Engineer: The target is 3-dehydroquinate dehydratase from Thermoanaerobacter pseudethanolicus, and the binder is a 78-residue minibinder.

Target sequence: MKRVLIIHGPNVNLTGKREKEVYGDINYEEINNLIKREAAKLDIAVKIQQSNSEGEIINLIHSAENNFDAIIINPAAYTHYSLAIMDAIAAVSVPVIEVHISNIFGREDYRKTSVTASKCKGVITGFGPYSYVLALNAVKLLEDSIGG

Starting binder: SEKMEIKGNIVEITDAEFGIRATIDPKSGRLILSMADELPKKFGYELGQKRSLKILRKLFEALKEYLKEERKKEKKNQ

Folding the sequences together gives this model.
């Protein structure tokens, strides 16, 4: 059974409370239920953590070493400027997949750039809450394709 | 509307109807998967996700075939 750490960055815990017209009825609890249901289908054990703190996110990434087989992270606004999170991703041997609810590549200027993605195994963006579902599937498919 | 091509060593699948673009670099295994923001309003996230999962599987099958062909080339060079 693979073990995956899910990290929700700043303000992801408020999904659905302020932006219902953008995401319909999907809220933070439904995102996590969707993750758990897909993980169960894939025989993946997940641990879900949320933090607004750059330092806590760094510590969570470090804690995955020797404890998890992959990380799925939505760094939220830290995506665009946190060299510290980028360095944490580079420092661990655990593959990291970056996810976003909206499509970051359609944004303007620095907001379409991900500094954290440069050290990630992949980026999945613009699928709403299903970006996490697709990331879980990518973890399984990546292992089947490369691992042995 | 689905289109697969290889640009250099990168495998790319696009789907114009859903605004999906998926690439994998076989050397690094690096994956990029995106969907345009306007299209979920038309089709819903669930339908877009189902389409993308099919594309993701095709992308990783293409990676497997690429790696097989690289092993064959290495054996021929022996």
């Amino acid at each position: 059974m693979k073990r995956v750490l899910i990290i929700h960055g700043p303000n992801v815990n408020l999904t659905g409370k302020r932006e219902k017209e953008v995401y319909g009825d999907i809220n933070y609890e439904e995102i996590n239920n969707l993750i758990k249901r897909e993980a169960a289908k894939l025989d993946i054990a997940v641990k879900i953590q949320q933090s607004n703190s750059e330092g806590e996110i760094i510590n969570l990434i470090h804690s995955a070493e020797n404890n998890f087989d992959a990380i799925i992270i939505n760094p939220a606004a830290y995506t665009h400027y946190s060299l510290a999170i980028m360095d944490a991703i580079a420092a661990v041997s655990v593959p990291v997949i970056e996810v976003h609810i909206s499509n970051i590549f359609g944004r303007e200027d620095y907001r379409k750039t991900s500094v954290t993605a440069s050290k990630c195994k992949g980026v999945i963006t613009g699928f709403g809450p299903y970006s996490y579902v697709l990331a879980l599937n990518a973890v399984k498919l990546l292992e089947d394709s490369i691992g042995g | 509307s689905e289109k697969m091509e290889i640009k250099g060593n990168i495998v790319e699948i696009t789907d114009a109807e859903f605004g999906i673009r998926a690439t994998i670099d076989p050397k690094s295994g690096r994956l990029i998967l995106s969907m345009a923001d306007e299209l979920p309003k038309k089709f819903g996230y669930e339908l877009g996700q189902k389409r993308s999962l099919k594309i993701l599987r095709k992308l990783f099958e293409a990676l497997k075939e690429y790696l097989k062909e690289e092993r064959k080339k290495e054996k021929k060079n022996q």

Where is the site?

Analyst: It covers the target's strand from G122 to T125, nearby loops carrying N103, F105 and F127, and a helical face from P129 to I146. Binder strand 4 pairs with that strand, while binder helix 2 lies along the helical face. All the structures and binding outcomes here are computed predictions, with no measurement behind them.

Engineer: The first trial changes L to I at both positions 53 and 56, in binder helix 2. How does it compare?

Analyst: It is predicted to bind far worse, so the start remains the parent sequence, the best design so far. Binder L53 rests against target L134 and N137, and binder L56 against target N137, A138 and L141. With the isoleucines, the binder cannot be placed reliably. Branching close to the backbone may suit this helix and its packing poorly, though neither replacement can be blamed alone.

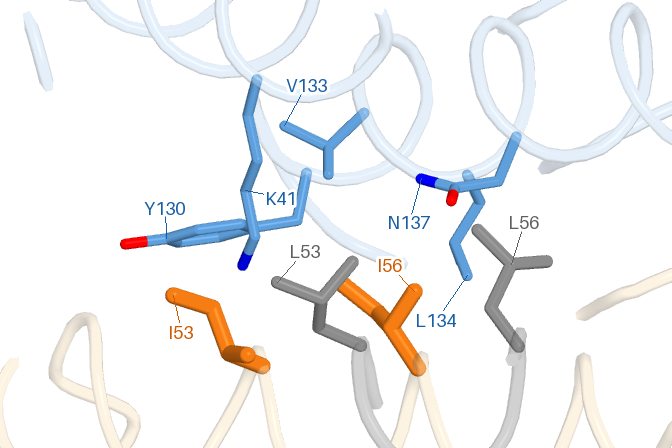
L to I at positions 53 and 56, with the old binder laid onto the new pose, old side chains gray, new ones orange, and target residues including Y130, L134 and N137 blue. Throughout, dashed lines are the polar contacts of just the one model drawn; the text follows the consensus of the predictions, so the two can differ.

Engineer: What about L to H at position 56 with R to E at position 57?

Analyst: The calculation strongly disfavors the pair, and it is dropped. Both original residues lie against target L141, and the variant has no dependable pose. Polar histidine and negatively charged glutamate plausibly make poor partners for this largely nonpolar patch.

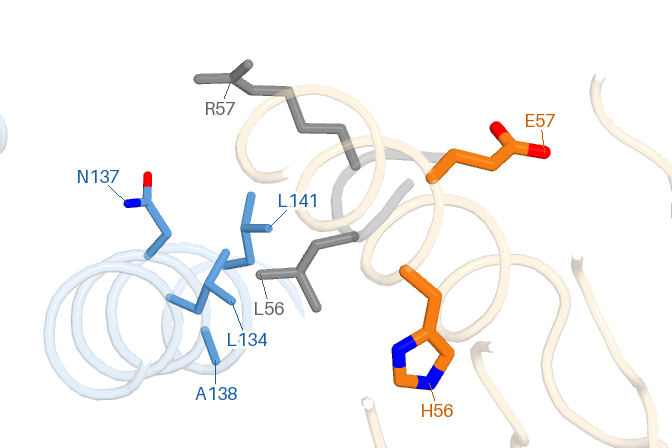
L to H at position 56 and R to E at position 57, with target L134, N137, A138 and L141.

Engineer: Next is S to T at position 28, in a loop, with K to E at position 68, in helix 2.

Analyst: This is slightly favored and becomes the parent sequence. Binder T28 keeps serine's backbone hydrogen bond to target K121, and position 68 has no lasting target contact before or after. The contacts do not explain the small gain.

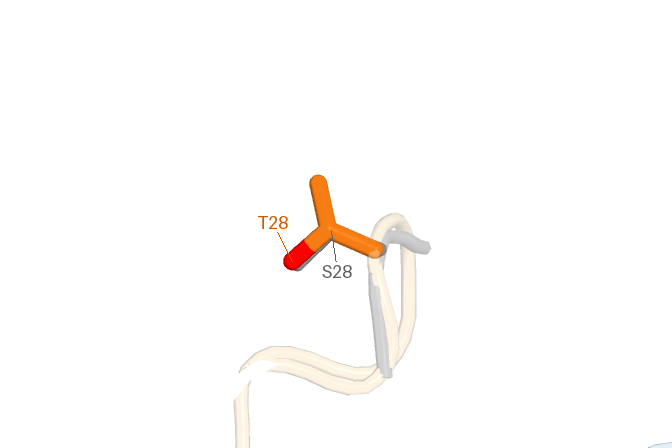
S to T at position 28, with no target residue close enough to be drawn.

Engineer: How does R to Y at position 30, in strand 4, fare?

Analyst: By the model, it is much less likely to bind, so arginine stays. Binder R30 hydrogen bonds to the target backbone at A117, S118 and C120. Tyrosine keeps only the A117 bond and leans on target G122, while binder T28 loses its bond to target K121. A rigid ring with a hydroxyl probably cannot match arginine's flexible reach and spread of hydrogen bond donors.

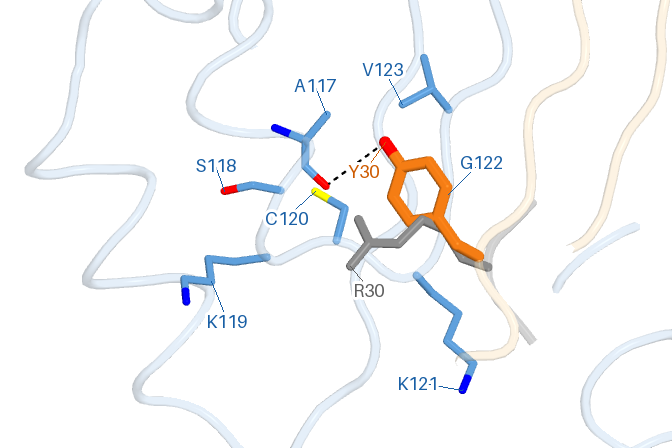
R to Y at position 30, with target residues A117 through V123.

Engineer: And R to V at position 30?

Analyst: Valine is predicted to bind worse and is set aside. It has no side-chain donors and only grazes target Y110, C120 and K121. Both replacements suggest that arginine's bonds matter. Since tyrosine retains a bond yet fares worse, its bulk may carry a further cost.

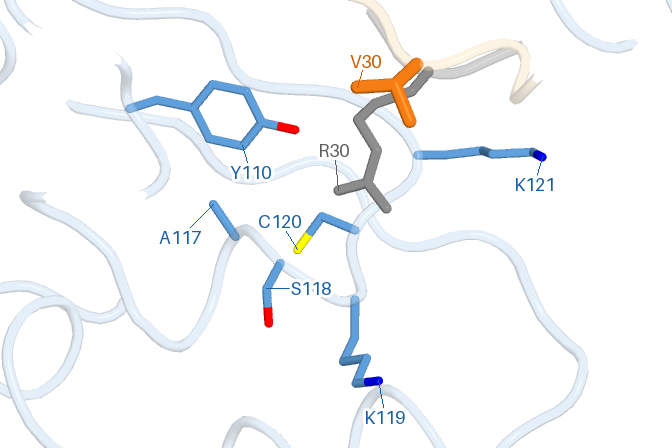
R to V at position 30, with target Y110 and A117 through K121.

Engineer: What happens with P to L at position 26, in a loop?

Analyst: The design is predicted to bind far better and becomes the parent sequence. Neither residue steadily touches the target. Elsewhere, binder R30 gains a hydrogen bond to target Y110, binder I32 meets that same tyrosine, and binder F60 reaches target A138. Removing proline's backbone constraint may let the neighboring strand settle better, an indirect effect.

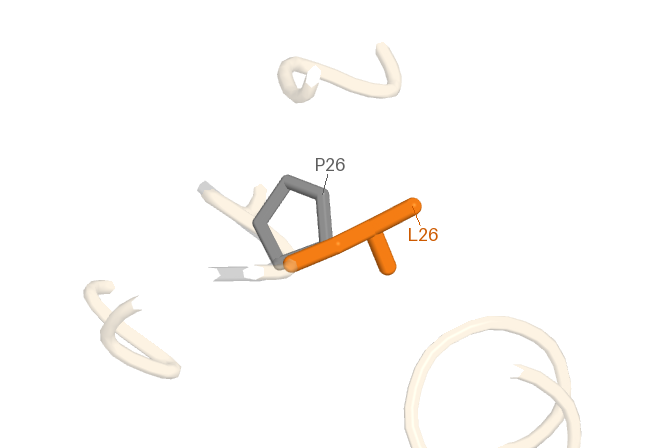
P to L at position 26, with no target residue near enough to show.

Engineer: Then comes S to A at position 52, in helix 2.

Analyst: The calculation favors it, and it is carried forward. Alanine sits against target F127 and L134, as serine does, and binder I20 now also touches F127. A hydroxyl is costly to bury without a partner, so a methyl group likely suits these hydrophobic neighbors better. Alanine also tends to stabilize helices.

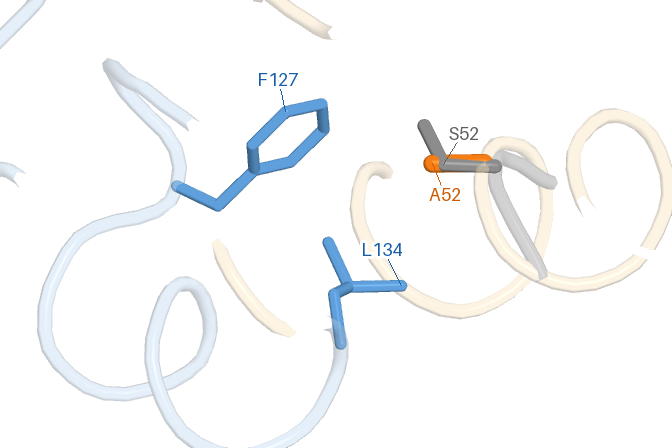
S to A at position 52, with target F127 and L134.

Engineer: What does Q to A at position 49, a helical turn away, do?

Analyst: Predicted binding is about the same, so the parent sequence keeps glutamine. Either residue contacts target Y130 and L134, suggesting that the amide adds little.

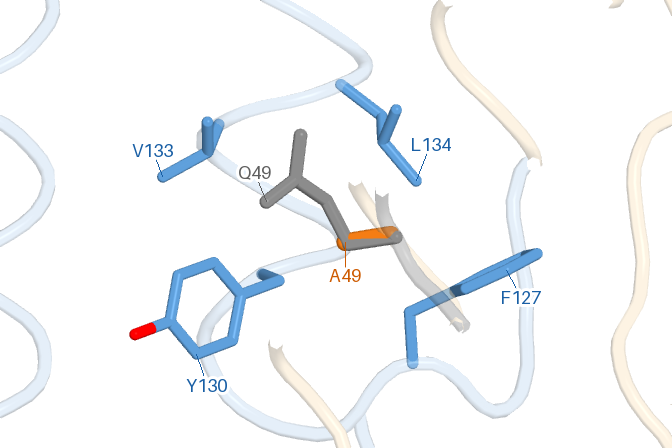
Q to A at position 49, with target F127, Y130, V133 and L134.

Engineer: How about M to Q at position 35, in strand 4?

Analyst: The model finds it about as likely to bind, and methionine stays. Glutamine preserves the backbone hydrogen bonds to target N103 and T125 and still lies against target F127. Binder R30 and I32 lose some contacts without evident cost. Position 35 bonds through its main chain, which may explain the tolerance.

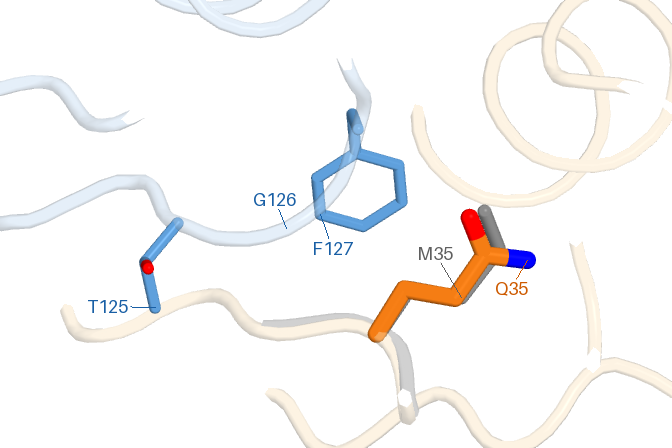
M to Q at position 35, with target T125, G126 and F127.

Engineer: The next trial pairs I to L at position 32, in strand 4, with F to Y at position 60, in helix 2.

Analyst: It is neither favored nor disfavored, and is not kept. Leucine covers target Y110 and V123 as isoleucine does. Tyrosine retains phenylalanine's packing against target A138, L141 and L142 and its backbone bond to target S145. These similar side chains appear to do similar jobs.

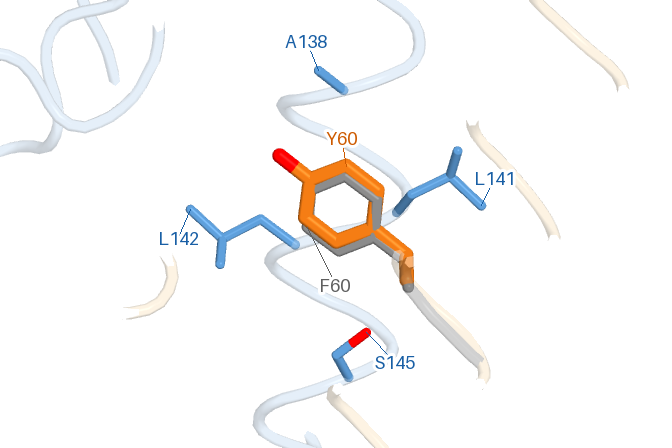
F to Y at position 60, with target A138, L141, L142 and S145.

Engineer: And I to F at position 32?

Analyst: Predicted binding is essentially unchanged, so isoleucine remains. The ring meets target F105 in place of Y110 and V123, and binder R30 loses its bond to target Y110. This looks like an even trade between hydrophobic contacts.

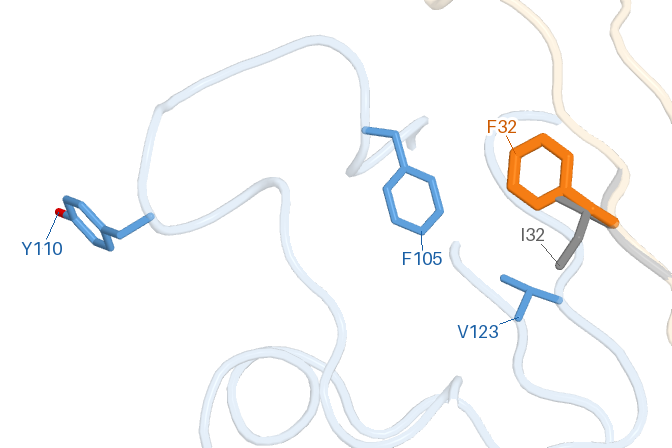
I to F at position 32, with target F105, Y110 and V123.

Engineer: What comes of A to G at position 22, in strand 3, with P to A at position 40, in helix 1?

Analyst: The pair is slightly more likely to bind, by the model, and both enter the parent sequence. Position 22 makes no steady target contact, and position 40 only brushes target G126 with either residue. Binder R30 loses its bond to target Y110, and binder I32 its contact with target V123. That leaves the gain unexplained, and neither replacement can take sole credit.

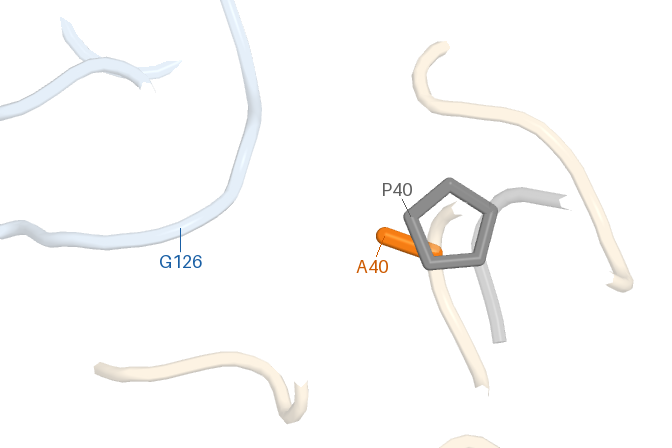
P to A at position 40, with target G126.

Engineer: Back in strand 4, what about S to L at position 34 with M to Y at position 35?

Analyst: The calculation rates this level with the parent sequence, which stands. Leucine rests on target F105 and T125, which serine only skims. Tyrosine keeps the backbone bonds and touches target G126 as well as F127. Added contact does not always improve predicted binding.

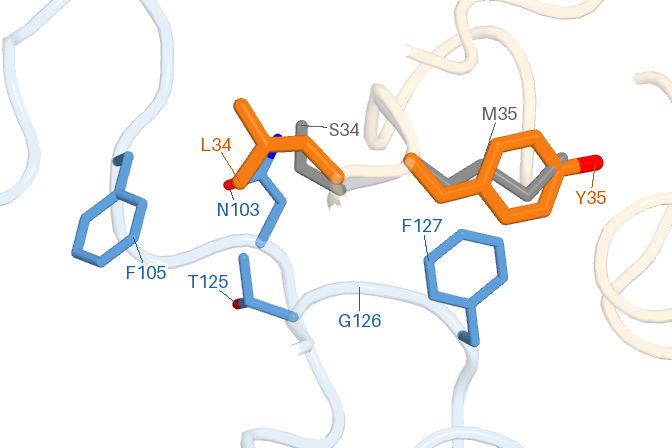
S to L at position 34 and M to Y at position 35, with target N103, F105, T125, G126 and F127.

Engineer: Suppose Q to A at position 49 is combined with F to Y at position 60.

Analyst: The model shows no real preference, and neither is adopted. Both positions keep their target partners. Binder K64 gains a salt bridge with target D144, but binder R30 comes near the like charge of target R111, and binder L33 leaves target L134. These shifts may offset one another.

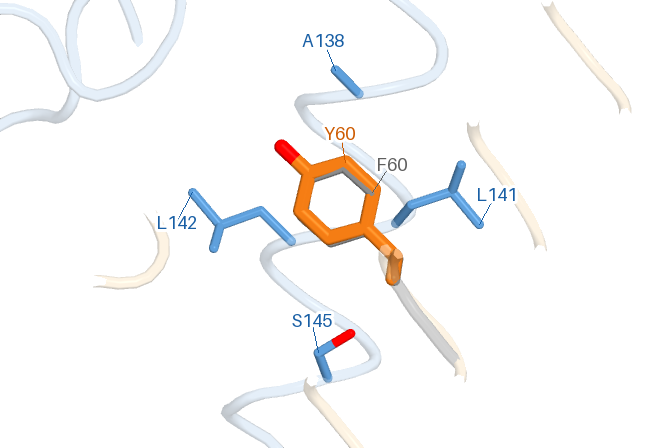
F to Y at position 60, beside target A138, L141, L142 and S145.

Engineer: How does D to S at position 37, in helix 1, fare with K to Q at position 64, in helix 2?

Analyst: It is predicted to bind about equally well, leaving the parent sequence in place. Serine gives up aspartate's hydrogen bond to the backbone of target N103, and glutamine scarcely reaches target S145, where lysine rests. These polar contacts at the ends of the site seem to contribute little.

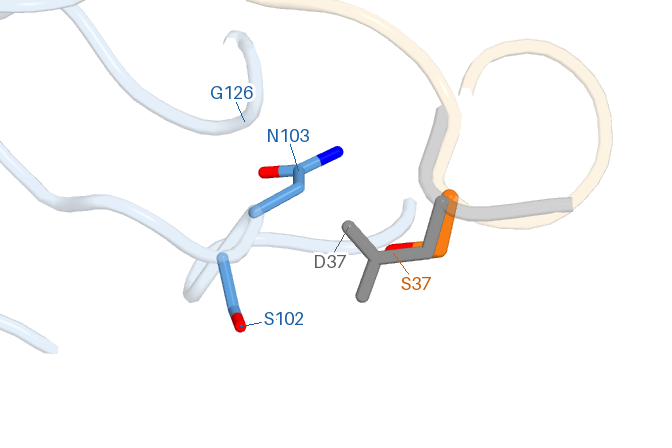
D to S at position 37, with target S102, N103 and G126.

Engineer: Which design ranks best overall?

Analyst: The one carrying G22, L26, T28, A40, A52 and E68. It is predicted to bind far better than the start, with a confidently modelled interface.

Final binder: SEKMEIKGNIVEITDAEFGIRGTIDLKTGRLILSMADELAKKFGYELGQKRALKILRKLFEALKEYLEEERKKEKKNQ

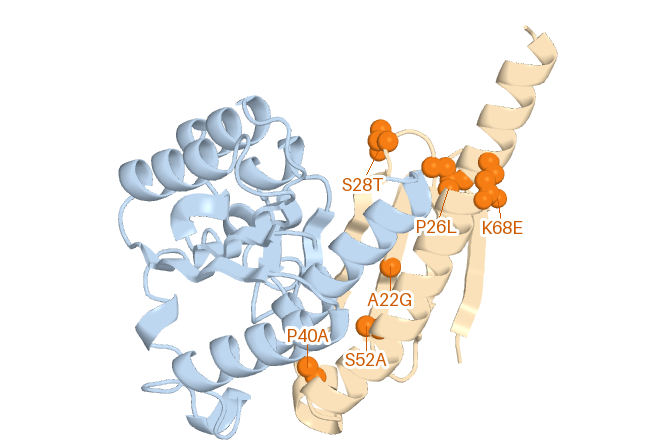
The whole final complex, with the target pale blue, the binder pale orange and side chains that differ from the start as orange spheres.

Engineer: So what does this target want from a binder?

Analyst: The predictions favor a strand whose backbone at positions 31, 33 and 35 pairs with target K121, V123 and T125, with arginine at binder position 30 bonding to the target backbone around A117. Alongside it, they favor a helix presenting Y45 to target F127 through Y130, alanine at 52 to target F127 and L134, leucines at 53 and 56 to the helical face, and an aromatic ring at 60 to target L141 and L142. Away from direct contact, leucine is much preferred to proline at binder position 26.

Binder position 32 accepts several hydrophobic side chains, and 34, 35, 37, 49 and 64 tolerate the replacements tried. The predictions advise against tyrosine or valine at 30, paired isoleucines at 53 and 56, and histidine at 56 together with glutamate at 57.